Q: What is the target, and where does the binder sit?

A: It is a bacterial four-helix bundle protein. The binder, a nanobody, sits on a mostly helical surface rich in acidic residues.

Q: Here is the target: MMSHNFRKLHIWNDSLELVTDCYRMTESLPSDEKFGLVSQIRRAAVSVSSNIAEGANRSSDKDFVRFLYMSKGSISELITQMEITVRLGMIKANEIEPLNDMLDKLDKSIYKLIQKLKND

And the starting nanobody: EVQLVESGGGLVQAGGSLRLSCAASGFTVSINSMYWYRQAPGKEREWVAAIFIGGSTTYADSVKGRFTISRDNSKNTVYLQMNSLKPEDTAVYYCNVRLQVPGKPSESYWGQGTQVTVSS

This is the structural model for those sequences.
Amino acid sequence: MMSHNFRKLHIWNDSLELVTDCYRMTESLPSDEKFGLVSQIRRAAVSVSSNIAEGANRSSDKDFVRFLYMSKGSISELITQMEITVRLGMIKANEIEPLNDMLDKLDKSIYKLIQKLKND
Amino acid sequence: EVQLVESGGGLVQAGGSLRLSCAASGFTVSINSMYWYRQAPGKEREWVAAIFIGGSTTYADSVKGRFTISRDNSKNTVYLQMNSLKPEDTAVYYCNVRLQVPGKPSESYWGQGTQVTVSS
């Protein structure tokens, strides 16, 4: 596929780091959440990366932008799920802060790419 | 056995600099996300900086632009370069990693901490 080799995208590489950290964080959640928050957090994390890669393989920048918005949606889902873990007392707020900052940085990086693709 | 040993703390005047070190043993720094936290007297431990597996870094808002987390994989050591120090940075600084030991849930490991005192 031509102009969007997703393996060279910083946002794709950053999103894989996010997946790894989400998997490690969810290992500390209660076992009762295996099919609840653990499953949902891991699915949302993988969706961030998957949507970036799929969008990059699309034939148009308009389609790429659509998939990048799907990635941003999955980031918002993760932010919410992290807040839920804190409010339910499963993880302390100071333990989730590094992940929330990583999510914020990634979200901003995706937005910058969207703006570039819209203006080109 | 997993160990984290912080060093490099001390007394410094406002505006000064310090470099903290975290010597790790029992695990490999280069394949784990590593964190710095701090705790001021009477306050909860707060996150300061993170370096993720792929090398991306994130920082708490209160230290952005002043602190830099880094690692030296050949020495299995993580650093925190602290510049433009303020009295509000006075705290015990802790190095942290979350690891899964085979057969056990993921756990956080902490060093004993190193005191940083910033005088006005």
């Amino acid at each position: 596929m031509m102009s969007h080799n997703f393996r060279k995208l910083h946002i794709w590489n950053d999103s894989l780091e996010l997946v790894t950290d989400c998997y490690r964080m969810t290992e500390s959640l209660p076992s009762d959440e295996k099919f609840g928050l653990v499953s949902q957090i891991r699915r949302a994390a993988v969706s961030v990366s998957s949507n970036i890669a799929e969008g990059a393989n699309r034939s148009s920048d308009k389609d790429f932008v659509r998939f990048l918005y799907m990635s941003k949606g999955s980031i918002s889902e993760l932010i919410t799920q992290m807040e839920i873990t804190v409010r339910l007392g499963m993880i302390k707020a100071n333990e989730i802060e590094p992940l929330n900052d990583m999510l914020d940085k990634l979200d901003k990086s995706i937005y910058k790419l969207i703006q570039k693709l819209k203006n080109d | 056995e997993v160990q984290l040993v912080e060093s490099g703390g001390g007394l410094v005047q406002a505006g000064g600099s310090l470099r903290l070190s975290c010597a790790a043993s029992g695990f490999t720094v280069s394949i784990n996300s590593m964190y710095w936290y701090r705790q001021a007297p009477g306050k909860e431990r707060e996150w300061v900086a993170a370096i993720f597996i792929g090398g991306s870094t994130t920082y708490a808002d209160s230290v952005k632009g002043r602190f830099t987390i880094s690692r030296d994989n050949s020495k299995n050591t993580v650093y925190l370069q602290m510049n433009s120090l303020k009295p509000e940075d006075t705290a015990v600084y802790y190095c942290n990693v979350r690891l899964q030991v085979p057969g056990k849930p993921s756990e956080s490991y902490w060093g004993q901490g190193t005191q940083v005192t910033v005088s006005s």

How should I read the results?

A: Every structure and binding effect comes from a prediction model's assessment of the interface, not from measurement. Each variant mutates the parent, the best nanobody so far. Numbering is sequential, not by antibody convention.

Q: A50 in CDR2 only grazes target P98. Would I regret ordering A50Q?

A: Probably; predicted binding gets far worse. No reliable pose emerges, perhaps because glutamine needs more room than this spot offers.

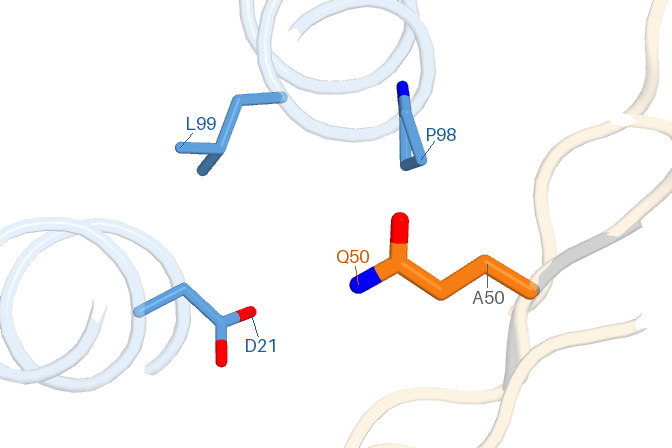
A50Q laid onto the parent's pose, with the old side chain gray, the new one orange, and target D21, P98 and L99 blue. Here and below, any dashes link polar atoms that lie close in one sampled model; the discussion ignores those that don't recur across predictions.

Q: Y35 in CDR1 rests against target P98. Is Y35E likely to make the binder stickier?

A: No, it is predicted to be far less sticky. Its placement becomes uncertain, plausibly because a carboxylate replaces the ring covering the proline.

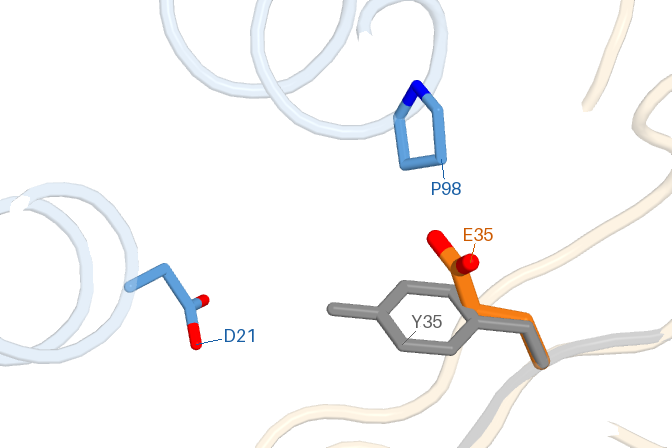
Y35E laid onto the parent's pose, with target D21 and P98.

Q: F52 in CDR2 lies against target D21, P98 and M102. I need a binder at least as good as the parent. Does F52Y clear that bar?

A: No, it is predicted to fall far short. There is no dependable pose; the added hydroxyl may suit this partly nonpolar patch poorly.

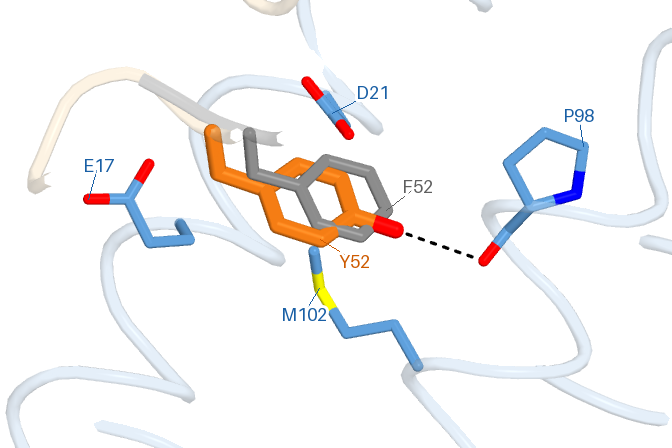
F52Y with target E17, D21, P98 and M102.

Q: Neighboring I53 skims target E17 and T20. If F52Y and I53F were the only differences from the parent, would binding stay the same?

A: No, predicted binding drops sharply, with no clear pose. F52Y does that alone, so the effect of I53F is unknown.

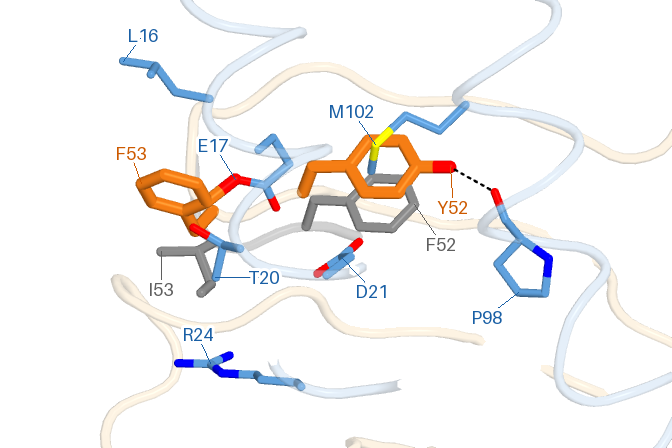
F52Y and I53F with target E17, T20, D21, P98 and M102.

Q: Is binding enhanced by F52Q, which removes the ring from target P98 and M102?

A: No, it is greatly diminished in the prediction, and the pose is unresolved. Together with F52Y, this suggests a need for a wholly nonpolar side chain.

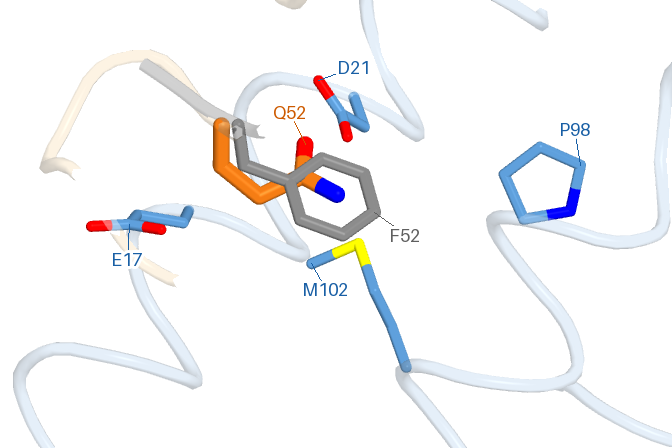
F52Q with target E17, D21, P98 and M102.

Q: S33 in CDR1 hydrogen-bonds to target D21, and S106 in CDR3 touches target E27. Verdict on S33N with S106E?

A: Strongly detrimental, as computed, with no trustworthy pose. Asparagine might disturb the hydrogen bond, or glutamate might repel target E27; the pair cannot separate these.

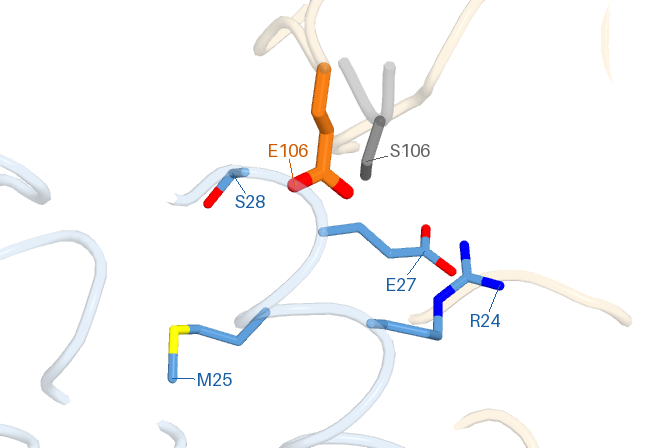
S106E with target R24, E27 and S28.

Q: Would I regret ordering Y35I, swapping the ring on target P98 for a branched hydrocarbon?

A: Probably; modelled binding is far worse, and the pose is uncertain. Since glutamate also fares badly, tyrosine's flat shape or reach may matter more than hydrophobicity alone.

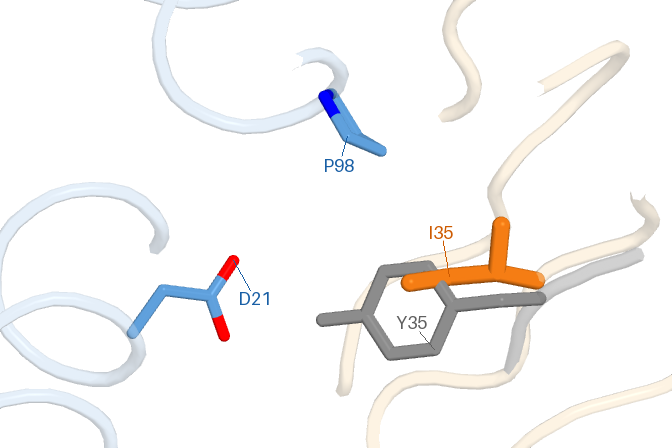
Y35I with target D21 and P98.

Q: Q100 in CDR3 just brushes target E27. Is Q100K likely to be stickier?

A: Yes, stickier by prediction, and it becomes the parent. Lysine also only brushes that glutamate, so contacts don't explain the gain, though longer-range charge attraction might.

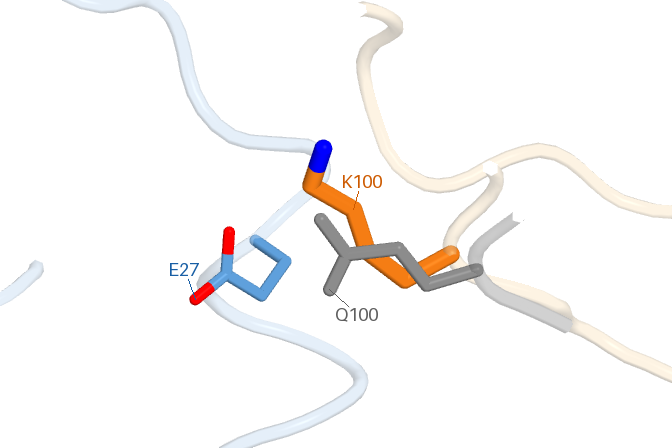
Q100K with target E27.

Q: R98 in CDR3 forms a salt bridge with target E95. Does R98G at least match the new parent?

A: No, predicted binding falls far short. No convincing pose remains. Glycine cannot form the bridge and may also loosen the loop.

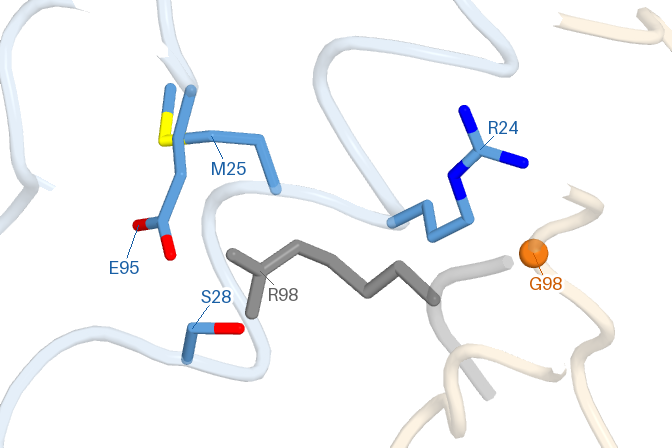
R98G with target R24, S28 and E95.

Q: I53 now presses on target T20, while P105 in CDR3 hardly reaches target E27. With I53Q and P105R, would binding stay the same?

A: No, it is predicted to increase, and both join the parent. Q53 eases off target T20, while R105 hydrogen-bonds to the backbone of target L29. The backbones of binder G54 and R98 gain bonds to target E17 and R24, respectively. Arginine's reach may help, but neither mutation is isolated.

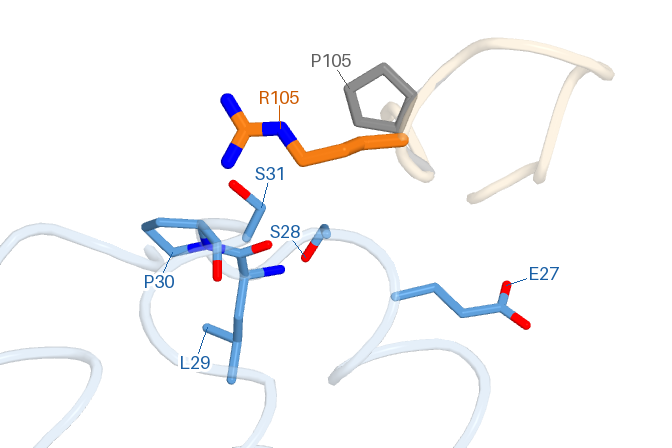
P105R with target E27, S28, L29 and P30.

Q: G54 in CDR2 bonds to target E17 through its backbone. Does G54S enhance binding?

A: No, computed binding is diminished. Serine keeps that bond and adds another to the same glutamate, but binder S56 loses its bond there, and binder R105 loses its bond to target L29. The local gain seems to cost more elsewhere.

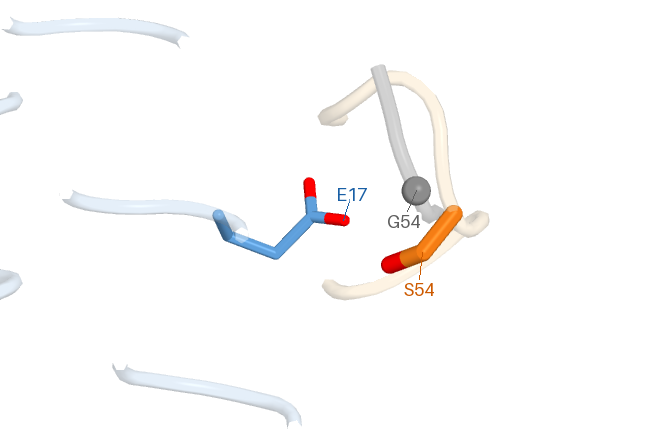
G54S with target E17.

Q: Y59 in CDR2 scarcely contacts target D101. Verdict on Y59R?

A: Neutral in the prediction, so the parent stays. Arginine makes equally little contact, probably too little for its charge to pay off.

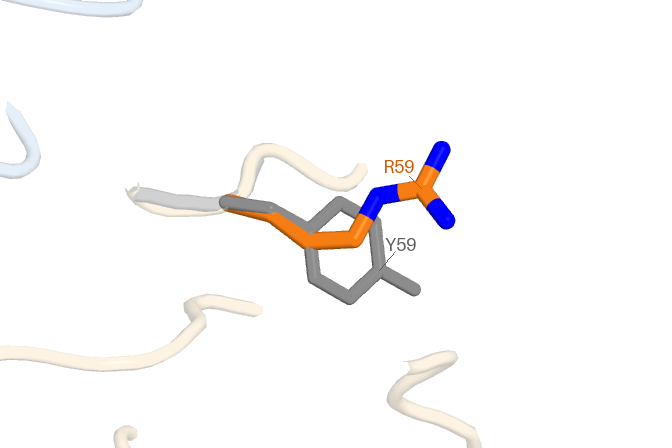
Y59R, with no target residue close enough to draw.

Q: The backbones of CDR2's G54 and T57 bond to target E17 and K105, respectively. Would I regret ordering G54H with T57D?

A: Probably; predicted binding gets worse. Both bonds survive and histidine adds contact with target E17, so contacts don't explain it. A preference for glycine would also fit G54S, but extra negative charge could be responsible.

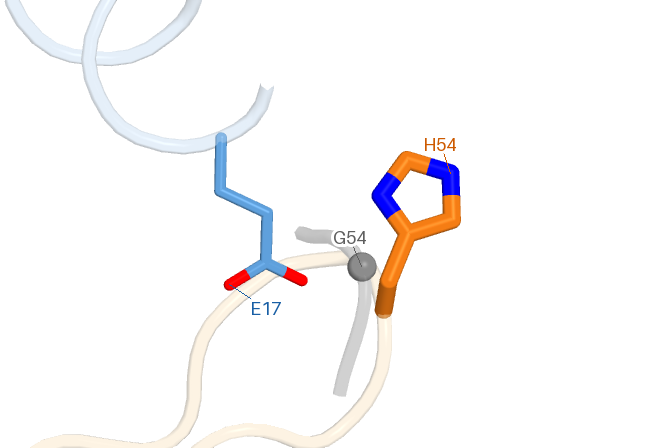
G54H with target E17.

Q: Binder R98 now hydrogen-bonds to target R24 and S28 besides bridging to E95. Is R98S likely to be stickier?

A: No, less sticky, as modelled. Serine merely grazes target R24, and binder T58 loses a bond to target D101, although binder I31 gains one to target R24. As with glycine, arginine's length and charge are probably missed.

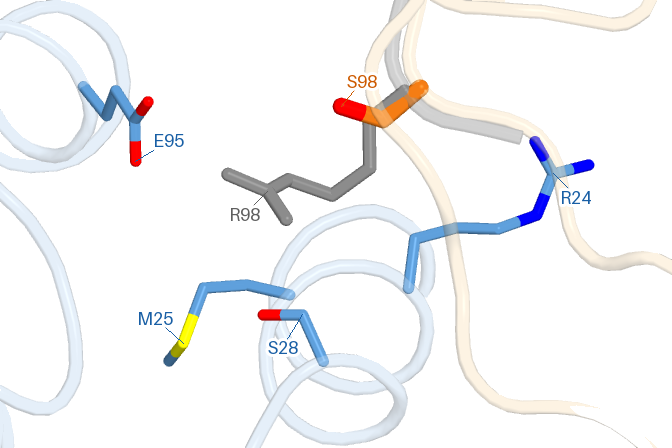
R98S with target R24, S28 and E95.

Q: Binder S106 bonds to the backbones of target R24 and E27 and nestles against E27 and S28. Is S106R at least as good as the parent?

A: Yes, it far surpasses it in predicted binding and becomes the parent. Arginine keeps those contacts and adds a salt bridge to target E27, packing against R24 and a backbone bond to S28. Binder I31 gains a bond to target R24 as binder N32 loses one. The gains apparently outweigh placing two arginines close together.

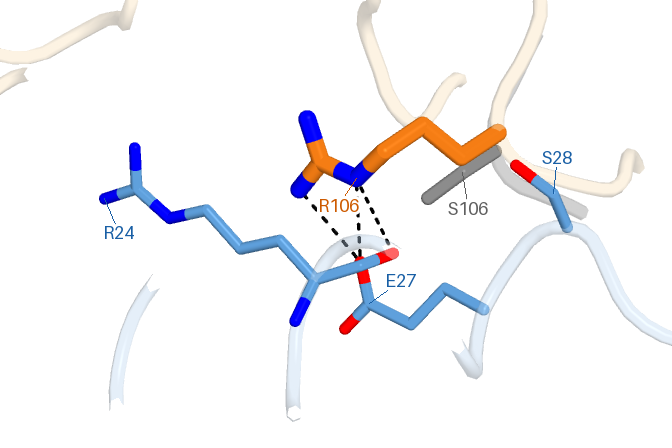
S106R with target R24, E27 and S28.

Q: N32 in CDR1 now only skims target R24. If N32Q were the sole difference, would binding stay the same?

A: Yes, about the same by prediction, and the parent stays. Glutamine's contact is just as faint, suggesting that extra length adds little here.

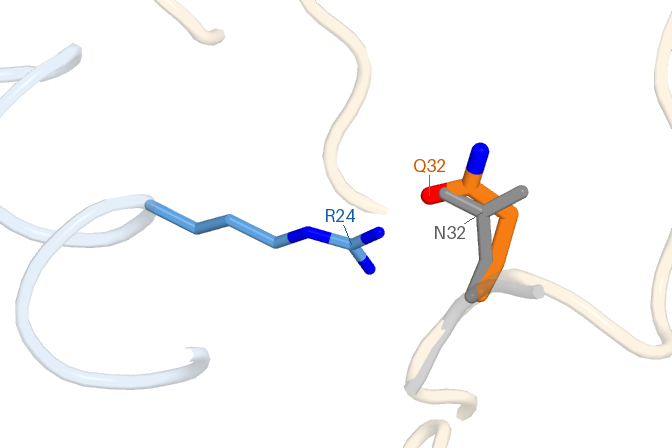
N32Q with target R24.

Q: The backbone of I31 in CDR1 bonds to target R24, and binder R106 spans target R24, E27 and S28. Is binding enhanced by I31Q with R106I?

A: No, predicted binding is greatly diminished. Q31 loses the backbone bond, and I106 leans on target R24 and E27 without hydrogen bonds or a salt bridge. Either loss could contribute.

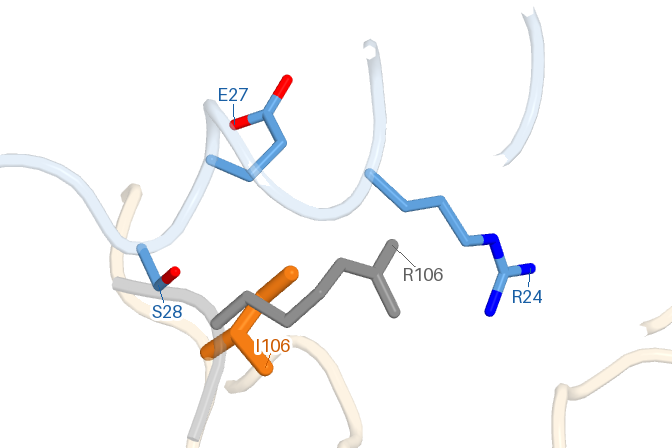
R106I with target R24, E27 and S28.

Q: Verdict on R106A alone, replacing the arginine paired with target E27?

A: Detrimental, as computed. Alanine keeps the backbone bond to target E27 and packs against E27 and S28, but loses the salt bridge and the other hydrogen bonds. Binder R98 also loses contacts with target E95. This suggests that arginine's side chain matters beyond the backbone pairing.

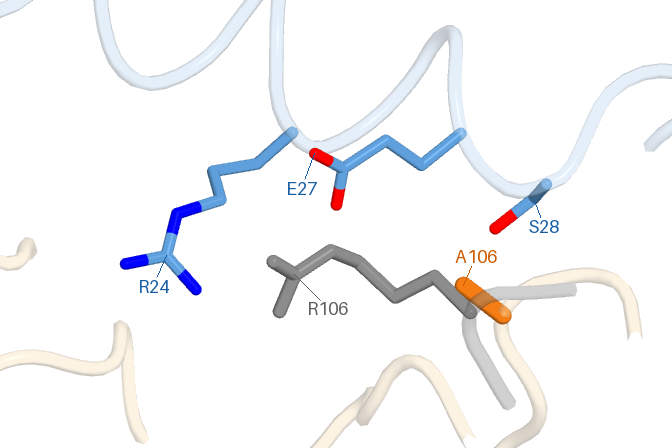
R106A with target R24, E27 and S28.

Q: Which design is best overall?

A: The one carrying I53Q, Q100K, P105R and S106R. It is predicted to bind far better than the start, with a confidently modelled interface.

Its sequence is: EVQLVESGGGLVQAGGSLRLSCAASGFTVSINSMYWYRQAPGKEREWVAAIFQGGSTTYADSVKGRFTISRDNSKNTVYLQMNSLKPEDTAVYYCNVRLKVPGKRRESYWGQGTQVTVSS

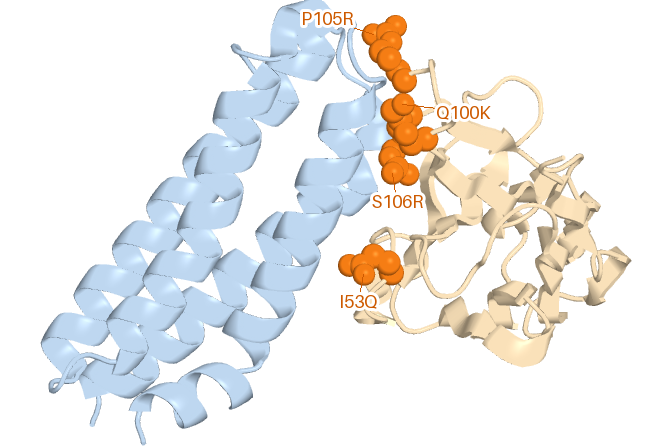
The final complex, with the target pale blue, the binder pale orange and the mutated side chains as orange spheres.

Q: What does this target want from a binder?

A: The predictions favor long, positive side chains in CDR3: R106 pairing with target E27, K100 beside that same glutamate, and R98 reaching target E95. Binder R105 lies against target S28 and P30, though its benefit is seen only together with Q53. Positive charge at peripheral binder position 59 brings nothing.

They also favor keeping the binder's aromatic rings around target P98: Y35, F52 and the unvaried framework residue W47. Binder positions 50 and 54 do best small, as alanine and glycine, the latter within a CDR2 stretch whose backbone holds target E17.

They argue against adding polarity at binder position 52, removing the ring at 35, enlarging 50 or 54, and shortening the arginines at 98 or 106.